# Designing an antibody Fv against a YhzD-like protein

The target is a YhzD-like protein from Bacillales: MEELETVYVIETLEDLYVVEDEVFEGKVLDGVLELATQFNSRREANDFLAEMSEAGISGKIKEAKIFIKVMK

The starting Fv, with each chain numbered sequentially: VH: QVQLVQSGAEVKKPGASVKVSCKAFGYTSTYPYIHWVRQAPGQGLEWVGWIKPNKGKTNYAQKFQGRVTMTRDTSISTAYMELSRLRSDDTAVYYCARQDPYLPHLSIWGQGTMVTVSS VL: DIQMTQSPSSVSASVGDRVTIACRASESIRHRLNWYQQRPGKAPQLLIYAASKLQSGVPSRFSGSGSGTDFTLTINSLQPEDFATYYCQQTYKKHLTFGGGTKLEIK

The two are predicted to dock like this:
Amino acid sequence: MEELETVYVIETLEDLYVVEDEVFEGKVLDGVLELATQFNSRREANDFLAEMSEAGISGKIKEAKIFIKVMK
Amino acid sequence: QVQLVQSGAEVKKPGASVKVSCKAFGYTSTYPYIHWVRQAPGQGLEWVGWIKPNKGKTNYAQKFQGRVTMTRDTSISTAYMELSRLRSDDTAVYYCARQDPYLPHLSIWGQGTMVTVSS
Amino acid sequence: DIQMTQSPSSVSASVGDRVTIACRASESIRHRLNWYQQRPGKAPQLLIYAASKLQSGVPSRFSGSGSGTDFTLTINSLQPEDFATYYCQQTYKKHLTFGGGTKLEIK
């Protein structure tokens, strides 16, 4: 299993992450890291976190590492 | 602070239509969704659908597809639910409820509108 | 659509008791579960969201747990105002669904 990428995610309300959601067609909070919206830079994540703060929701930016395993 | 006020009770005959209104006071321009939920006498809650006030996009429960129309008038912060071809089993209290930003839960509810369908 | 099954359908309890209410989803909904309280003649009120998070203003005697398909609402040290009907709701799939409700009555 090889580490290939580092991305940034937003965590808020302890163990909730910002995710993309098809039902509500936008971003919501969900307890599943694997579905967290992946930001390519800390700056992009910060821009969205600022938008959330205007709605009264605070959070933290966390680094996440992506691993790939090729199955045969 | 934020409050949802619904239109008054309605009595309808089978086959008619009813249109219930839900007016928001307070923060209304930033809310992504208004949901409609009904409750027949002595029964549980049943989700009817939602509307995005901003663009008017809708999502209806399968049971109501083709009979329900949800609309809004953003100039007066009001959402509407119209149910057509009424049947006696549509007799229920109809609630509107607001979804908070980013959290798919219904934190603010209207007082309910009783719709009675009888011949 | 995802079916939400609550049990029991009713329960009798006394002030000060601890009560646990179960909610089961027909398929995994991860943590996308809300709990609502409805007193007679009133609109529902949100208690718990994301399976375990307390809504602002809700007393700490309420707690929620679970993930996937099995969820519980626990009320510690029941108060007179807690006698009501409780509903779970999933928000995981396109068509949202509620459980059938659990009526909590004073013994």
């Amino acid at each position: 299993m090889e580490e290939l990428e580092t991305v940034y995610v937003i965590e808020t309300l302890e163990d909730l992450y910002v995710v993309e959601d098809e039902v509500f067609e936008g971003k919501v909070l969900d307890g599943v890291l694997e579905l967290a919206t992946q930001f390519n830079s800390r700056r992009e994540a910060n821009d969205f976190l600022a938008e959330m703060s205007e709605a009264g929701i605070s959070g933290k930016i966390k680094e996440a590492k992506i691993f790939i395993k090729v199955m045969k | 602070q934020v409050q949802l006020v619904q239109s008054g009770a309605e009595v309808k005959k089978p086959g008619a239509s009813v249109k219930v209104s839900c007016k928001a006071f307070g923060y209304t321009s930033t809310y992504p969704y208004i949901h409609w939920v009904r409750q027949a006498p002595g029964q549980g809650l049943e989700w009817v659908g939602w509307i995005k006030p901003n663009k008017g996009k809708t999502n209806y429960a399968q049971k109501f597809q083709g009979r329900v129309t949800m609309t809004r008038d953003t100039s007066i912060s009001t959402a509407y639910m119209e149910l057509s071809r009424l049947r006696s089993d549509d007799t229920a209290v109809y609630y509107c409820a607001r979804q908070d930003p980013y959290l798919p839960h219904l934190s603010i509810w209207g007082q309910g509108t009783m719709v009675t369908v009888s011949s | 659509d995802i079916q939400m099954t609550q049990s029991p359908s009713s329960v009798s309890a006394s002030v000060g008791d601890r009560v646990t209410i179960a909610c089961r989803a027909s398929e995994s909904i991860r943590h996308r579960l809300n709990w609502y309280q409805q007193r007679p003649g009133k609109a529902p009120q949100l208690l718990i969201y994301a399976a375990s998070k307390l809504q602002s203003g809700v007393p700490s005697r309420f707690s929620g747990s679970g993930s996937g398909t099995d969820f519980t609402l626990t009320i510690n040290s029941l108060q007179p105002e807690d006698f009501a009907t409780y509903y779970c709701q999933q928000t995981y799939k396109k068509h949202l669904t509620f459980g059938g409700g659990t009526k909590l009555e004073i013994k």

All structures and binding effects here are computed rather than measured, and may be mistaken.

## Step 1: heavy L103V

With heavy L103V, would the binder hold the target more firmly?

Result: No, it is predicted to hold about as firmly as before. Heavy Leu103 in CDR-H3 rests against target Leu29, and the shorter valine still reaches it. Either aliphatic side chain seems adequate for this hydrophobic contact. The starting Fv remains the best design so far.

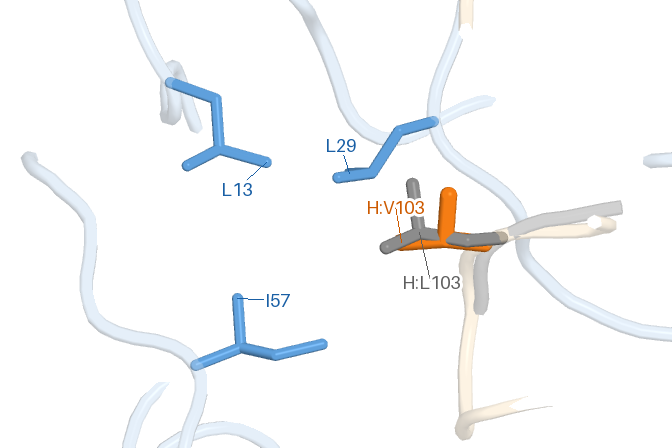
Heavy L103V, with the old side chain in gray, the new one in orange, and target Leu13, Leu29 and Ile57 in blue. The close-ups each come from a single predicted structure, whose polar contacts are dashed; the text goes by what most predictions agree on, which may be fewer bonds.

## Step 2: heavy P104R, light H31R

How do heavy P104R and light H31R together affect binding?

Result: Negatively, by prediction. Heavy Pro104 in CDR-H3 lies against target Phe24, while light His31 in CDR-L1 grazes target Gly31. With long, charged arginines at both positions, the binder cannot be placed reliably, so contacts do not show which replacement is responsible. Neither is kept.

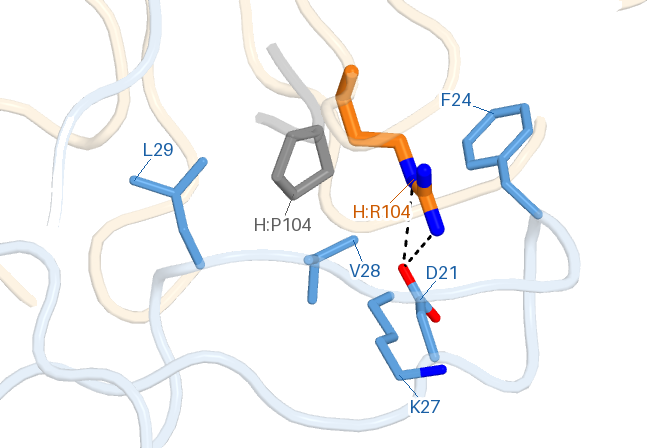
Heavy P104R among target Asp21, Phe24, Lys27, Val28 and Leu29.

## Step 3: light R32F

Is the light R32F variant a stronger binder?

Result: No, it is predicted to be weaker. Light Arg32 in CDR-L1 forms salt bridges with target Asp21 and Asp30. Phenylalanine offers these acids neither a charge nor a hydrogen-bonding group, which may be why no dependable binding arrangement emerges. Arginine stays.

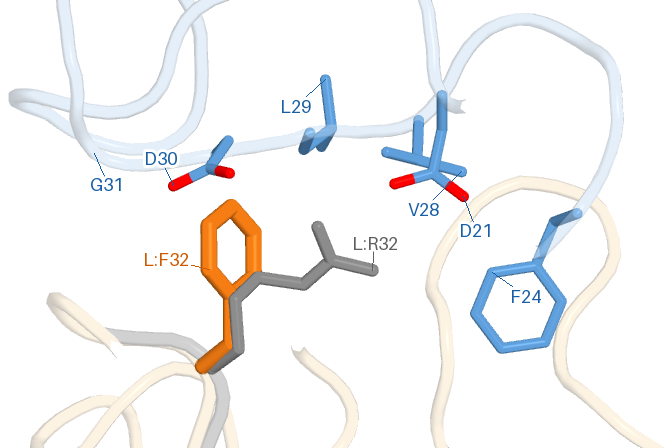
Light R32F laid onto the earlier design's pose, near target Asp21, Val28 and Asp30.

## Step 4: heavy P104R, light T91G, Y92K and L96W

Does heavy P104R with light T91G, Y92K and L96W strengthen binding?

Result: No, modelled binding stays about the same. Heavy Arg104 keeps the proline's contact with target Phe24, reaches target Val28 and forms a salt bridge with target Asp21. In CDR-L3, light Gly91 gives up the threonine's contact with target Phe24, while light Trp96 meets that ring as the leucine does. Light Lys92, like the tyrosine, only brushes the target around Val23.

Elsewhere, the hydrogen bond from heavy Tyr33 moves from the backbone of target Phe24 to that of Glu25. Heavy Lys57 loses its salt bridge with target Glu25, and light Arg30 leaves target Leu35. Gains and losses plausibly cancel, and the set is not carried forward.

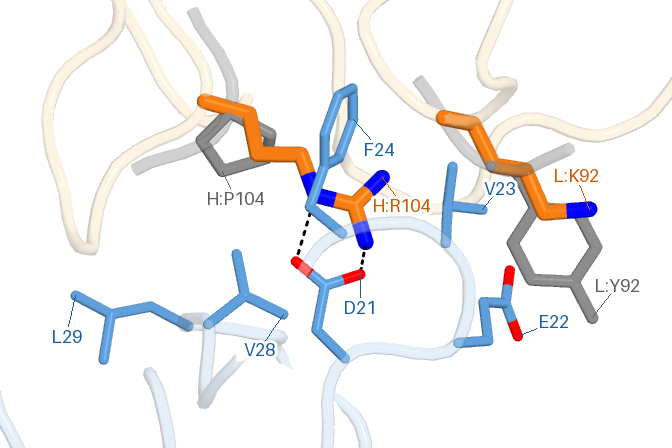
Heavy P104R and light Y92K with target Asp21, Glu22, Val23, Phe24 and Val28.

## Step 5: heavy Y102L, light H31R

What is the verdict on heavy Y102L with light H31R: tighter, looser or the same?

Result: Looser, as computed. Heavy Tyr102 in CDR-H3 sits against target Phe48, Met52, Ala55 and Ile57, and its backbone hydrogen-bonds to that of target Leu29. Leucine might fill this hydrophobic patch less fully here, but the peripheral light His31 changes too, and the variant's placement is too uncertain to tell. The pair is dropped.

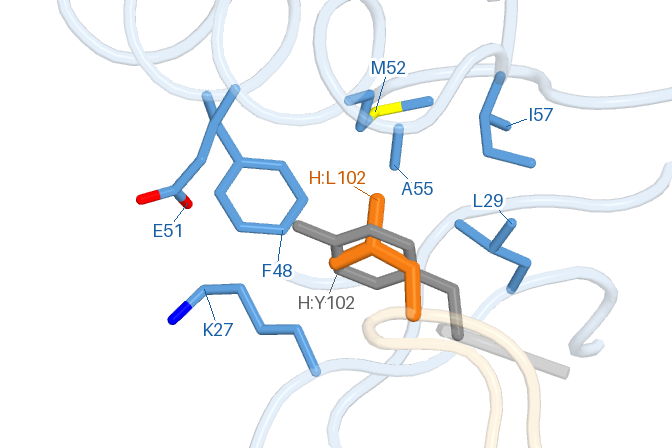
Heavy Y102L beside target Leu29, Phe48, Met52, Ala55 and Ile57.

## Step 6: heavy L103I, light R30V, Y49E and K53A

Would heavy L103I with light R30V, Y49E and K53A give a firmer hold?

Result: No, the predicted hold is less firm, with no trustworthy bound structure. Valine cannot reproduce the salt bridge from light Arg30 in CDR-L1 to target Asp30. Alanine shortens light Lys53 in CDR-L2, which hydrogen-bonds to the backbone of target Glu14 and leans on target Leu16. In the framework, light Y49E puts a charge near hydrophobic target Leu13. Any of these could outweigh the conservative heavy L103I beside target Leu29. None is retained.

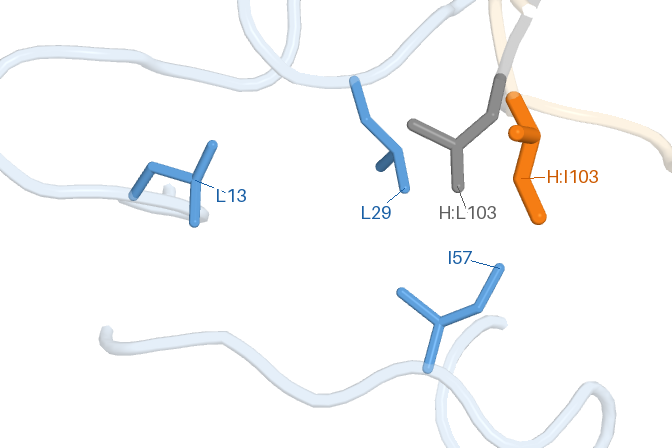
Heavy L103I with target Leu13, Leu29 and Ile57.

## Step 7: heavy K52N

What is the effect of heavy K52N on binding?

Result: Negative, in the prediction. Heavy Lys52 in CDR-H2 only skims target Phe24 and Glu25, yet the asparagine variant has no well-defined position on the target. Such faint contacts do not explain this, although the lysine's charge may attract target Glu25. Lysine stays.

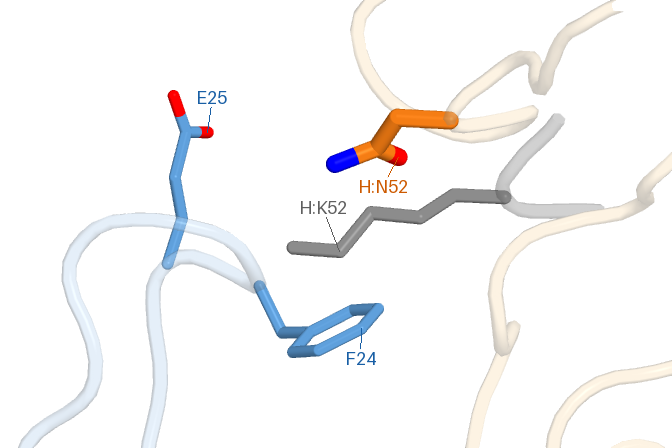
Heavy K52N next to target Phe24 and Glu25.

## Step 8: heavy Y102L, light H31R, R32F and L96F

Does combining heavy Y102L with light H31R, R32F and L96F make a stronger binder?

Result: No, it is expected to be weaker. This set joins the replacements of steps 3 and 5 with an aromatic ring in place of light Leu96, beside target Phe24. The new contacts are unresolved, but losing the salt bridges from light Arg32 to target Asp21 and Asp30 may again contribute. The best design so far is unchanged.

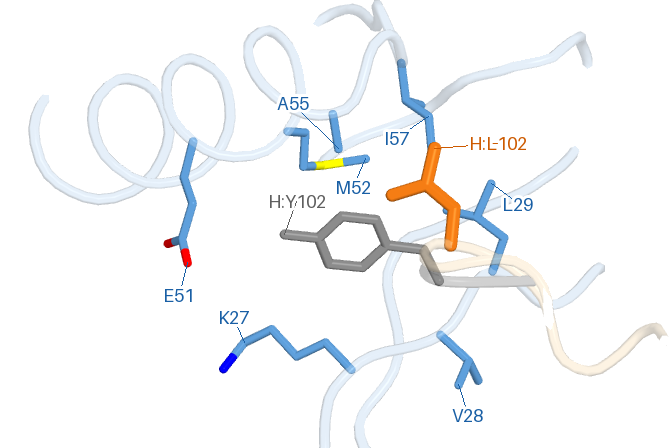
Heavy Y102L laid onto the earlier design's pose, near target Leu29, Met52, Ala55 and Ile57.

## Step 9: heavy K52M and L103W, light A50I and K53A

Do heavy K52M and L103W with light A50I and K53A strengthen binding?

Result: No, predicted binding gets weaker. Heavy Lys52 and light Lys53 lose their positive charges near target Glu25 and Glu14, respectively. Meanwhile, bulk is added at heavy Leu103, against target Leu29, and at light Ala50 in CDR-L2, just within reach of target Leu16. Lost attraction and crowding are both possible, and there is no reliable structure to decide between them. The set is discarded.

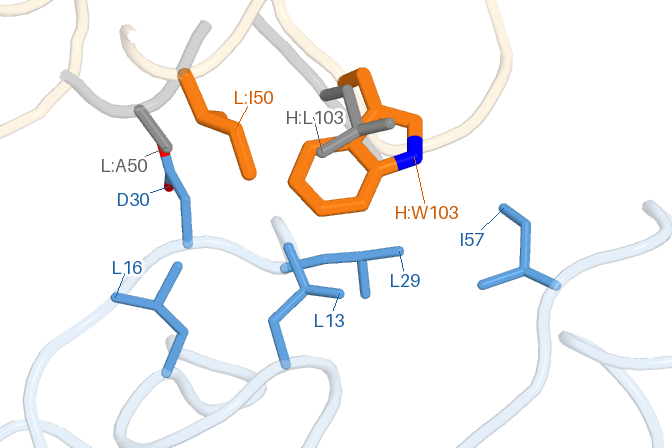
Heavy L103W and light A50I among target Leu13, Leu16, Leu29 and Ile57.

## Step 10: heavy Y102M, light K94V

Is binding tighter, looser or the same with heavy Y102M and light K94V?

Result: Looser, by prediction. Flexible methionine replaces the ring of heavy Tyr102 against target Phe48 and Met52, and valine removes the charge of light Lys94, a CDR-L3 residue at the edge of target Val23. How this variant sits is unclear, and the two effects cannot be separated. Neither replacement is kept.

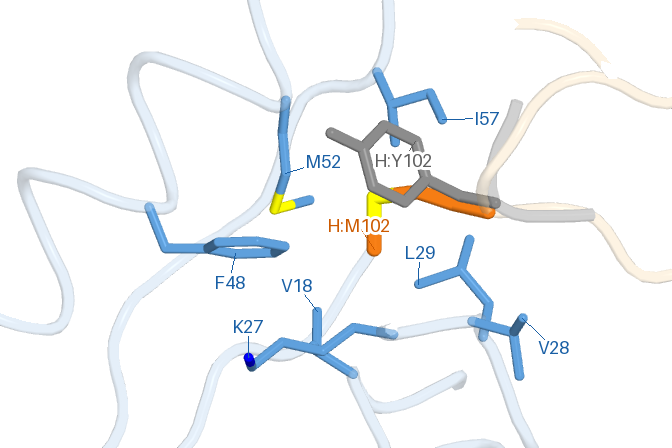
Heavy Y102M with target Leu29, Phe48, Met52 and Ile57.

## Step 11: light R32L

Would the binder hold on more firmly with light R32L?

Result: No, less firmly, as modelled, and without a convincing bound arrangement. Leucine cannot replace the salt bridges from light Arg32 to target Asp21 and Asp30. Together with step 3, this suggests that the acidic patch disfavors a purely nonpolar partner, whether aromatic or aliphatic. The replacement is dropped.

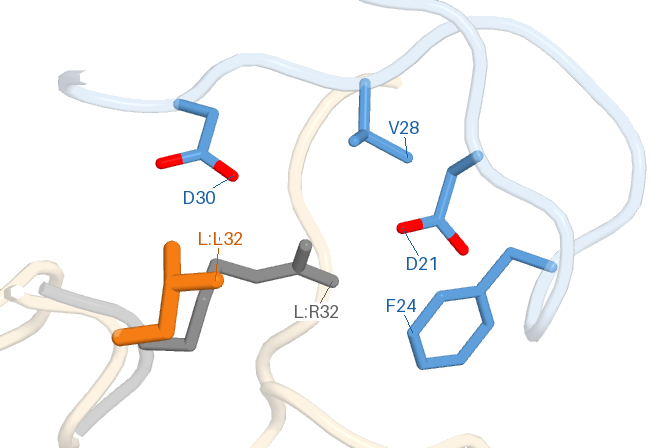
Light R32L laid onto the earlier design's pose, with target Asp21, Phe24, Val28 and Asp30.

## Step 12: heavy P104W

What effect does heavy P104W have on binding?

Result: Negative, as computed. Compact heavy Pro104 fits against target Phe24, whereas the tryptophan variant cannot be positioned with confidence. Its broad, rigid ring may be hard to accommodate where the flexible arginine of step 4 finds room. The starting Fv is still the best design so far.

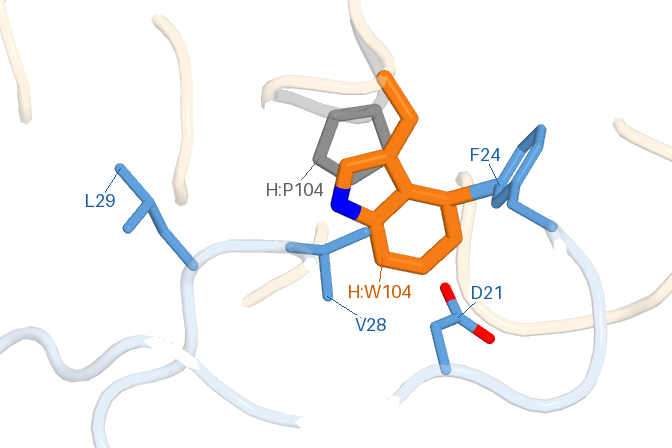
Heavy P104W beside target Asp21, Phe24, Val28 and Leu29.

## Step 13: heavy Q99M, Y102L and P104R, light H31R

Is the variant with heavy Q99M, Y102L and P104R plus light H31R a stronger binder?

Result: Yes, it is predicted to be stronger. In CDR-H3, heavy Met99 preserves the glutamine's contact with target Phe24 using a more hydrophobic side chain. Heavy Arg104 also keeps contact with that ring, and adds packing against target Val28, a salt bridge to target Asp21 and hydrogen bonds to the backbone of target Glu25 and Lys27. Light Arg31 turns a marginal position into a salt bridge with target Asp15.

Heavy Leu102 lies against target Lys27, Val28, Leu29, Phe48 and Met52, but lacks the tyrosine's backbone hydrogen bond and its reach to target Ala55 and Ile57. Heavy Tyr33 shifts its hydrogen bond as in step 4. The links from heavy Lys57 to target Glu25 and from light Lys53 to target Glu14 disappear.

Pairs of these replacements fare worse in steps 2 and 5, so the benefit appears to depend on the combination. Heavy Q99M is the only new one, but it is not tested alone and cannot take the credit. All four enter the best design so far.

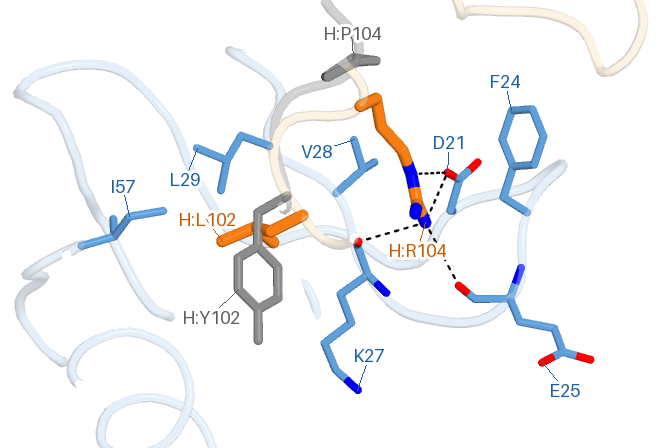
Heavy Y102L and P104R among target Asp21, Phe24, Glu25, Lys27, Val28 and Leu29.

## Step 14: light Y49F

Does light Y49F strengthen binding?

Result: Yes, it strengthens predicted binding. In the best design so far, framework residue light Tyr49 presses against target Leu13, and phenylalanine does the same. The contacts alone do not explain the gain, though a ring without a hydroxyl may better suit this nonpolar neighbor. The replacement is carried forward.

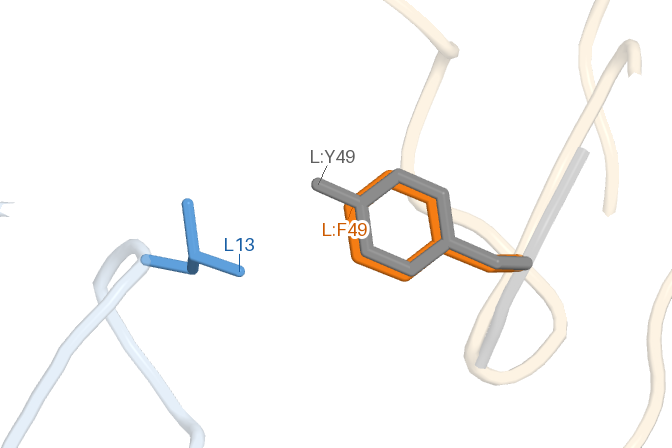
Light Y49F beside target Leu13.

## Step 15: heavy W50S

What is the verdict on heavy W50S: tighter, looser or the same?

Result: Looser, in the prediction. Heavy Trp50 in CDR-H2 rests against target Phe24, while the small serine makes no lasting contact. Heavy Tyr33 also loses its hydrogen bond to the backbone of target Glu25, suggesting that the large ring supports neighboring interactions too. Tryptophan stays.

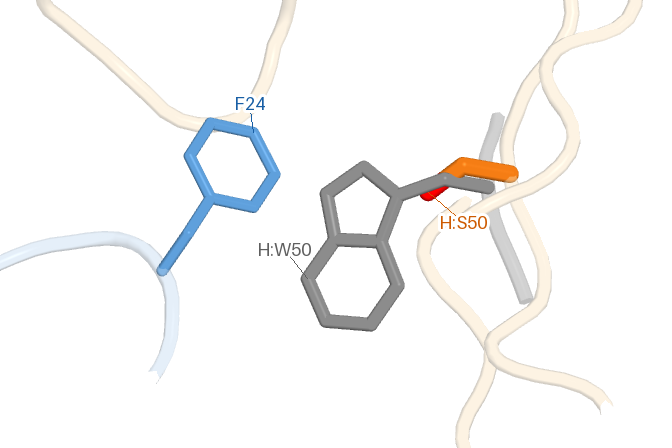
Heavy W50S beside target Phe24.

## Step 16: heavy P101Q, light R32Y

With heavy P101Q and light R32Y, would the binder hold the target more firmly?

Result: Yes, more firmly, as modelled. Heavy Pro101 in CDR-H3 only grazes target Lys27, whereas glutamine lies against target Phe24 and hydrogen-bonds to the backbone of target Phe24 and Glu25. Light Tyr32 trades the arginine's salt bridges for hydrogen bonds to target Asp30 and the backbone of target Leu29. Its hydroxyl offers polar contacts that phenylalanine and leucine cannot.

Heavy Leu102 gains a backbone hydrogen bond with target Leu29. Against that, heavy Arg104 loses its hydrogen bonds to the target backbone, and heavy Lys52 loses a salt bridge with target Glu25. Both replacements are kept, with their separate contributions unknown.

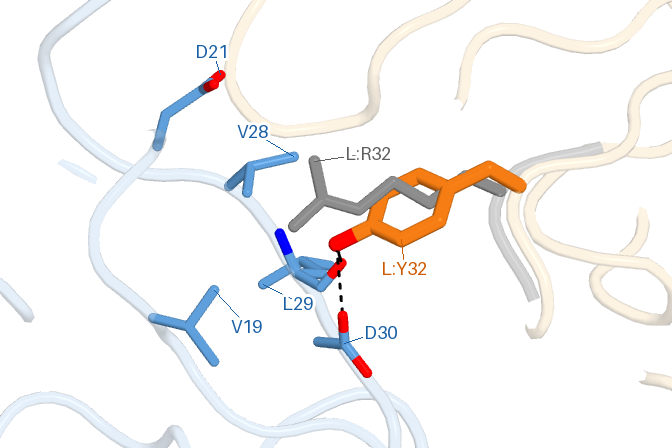
Light R32Y with target Asp21, Val28, Leu29 and Asp30.

## Which design comes out best?

The overall best carries heavy Q99M, P101Q, Y102L and P104R with light H31R, R32Y and Y49F. It is predicted to bind far better than the starting Fv, with moderate confidence in its modelled interface.

Its sequence: VH: QVQLVQSGAEVKKPGASVKVSCKAFGYTSTYPYIHWVRQAPGQGLEWVGWIKPNKGKTNYAQKFQGRVTMTRDTSISTAYMELSRLRSDDTAVYYCARMDQLLRHLSIWGQGTMVTVSS VL: DIQMTQSPSSVSASVGDRVTIACRASESIRRYLNWYQQRPGKAPQLLIFAASKLQSGVPSRFSGSGSGTDFTLTINSLQPEDFATYYCQQTYKKHLTFGGGTKLEIK

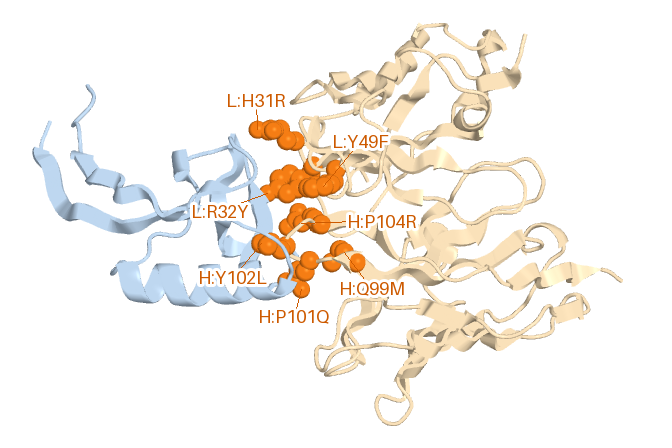
The whole final complex, with the target in pale blue, the binder in pale orange and the side chains that differ from the start as orange spheres.

## What does this target want from a binder?

The predictions favor surrounding target Phe24 with aromatic or long side chains: heavy Tyr33, Trp50, Met99, Gln101 and Arg104. Of these, the tyrosine and glutamine also hydrogen-bond to the target backbone, and the arginine pairs with target Asp21.

They also favor nonpolar partners for the target's hydrophobic surfaces. Heavy Leu102 and Leu103 together cover target Leu29, Met52 and Ile57, and light Phe49 meets target Leu13. The acids nearby take positive charges or hydrogen-bond donors, with light Arg31 and Lys53 at target Asp15, and light Arg30 and Tyr32 at target Asp30.

In the backgrounds tried, the predictions disfavor a purely nonpolar side chain at light 32, a small serine at heavy 50, neutral asparagine at heavy 52 and bulky tryptophan at heavy 104. They favor the CDR-H3 and CDR-L1 replacements as sets, so a replacement from one of those sets should not be assumed to help alone.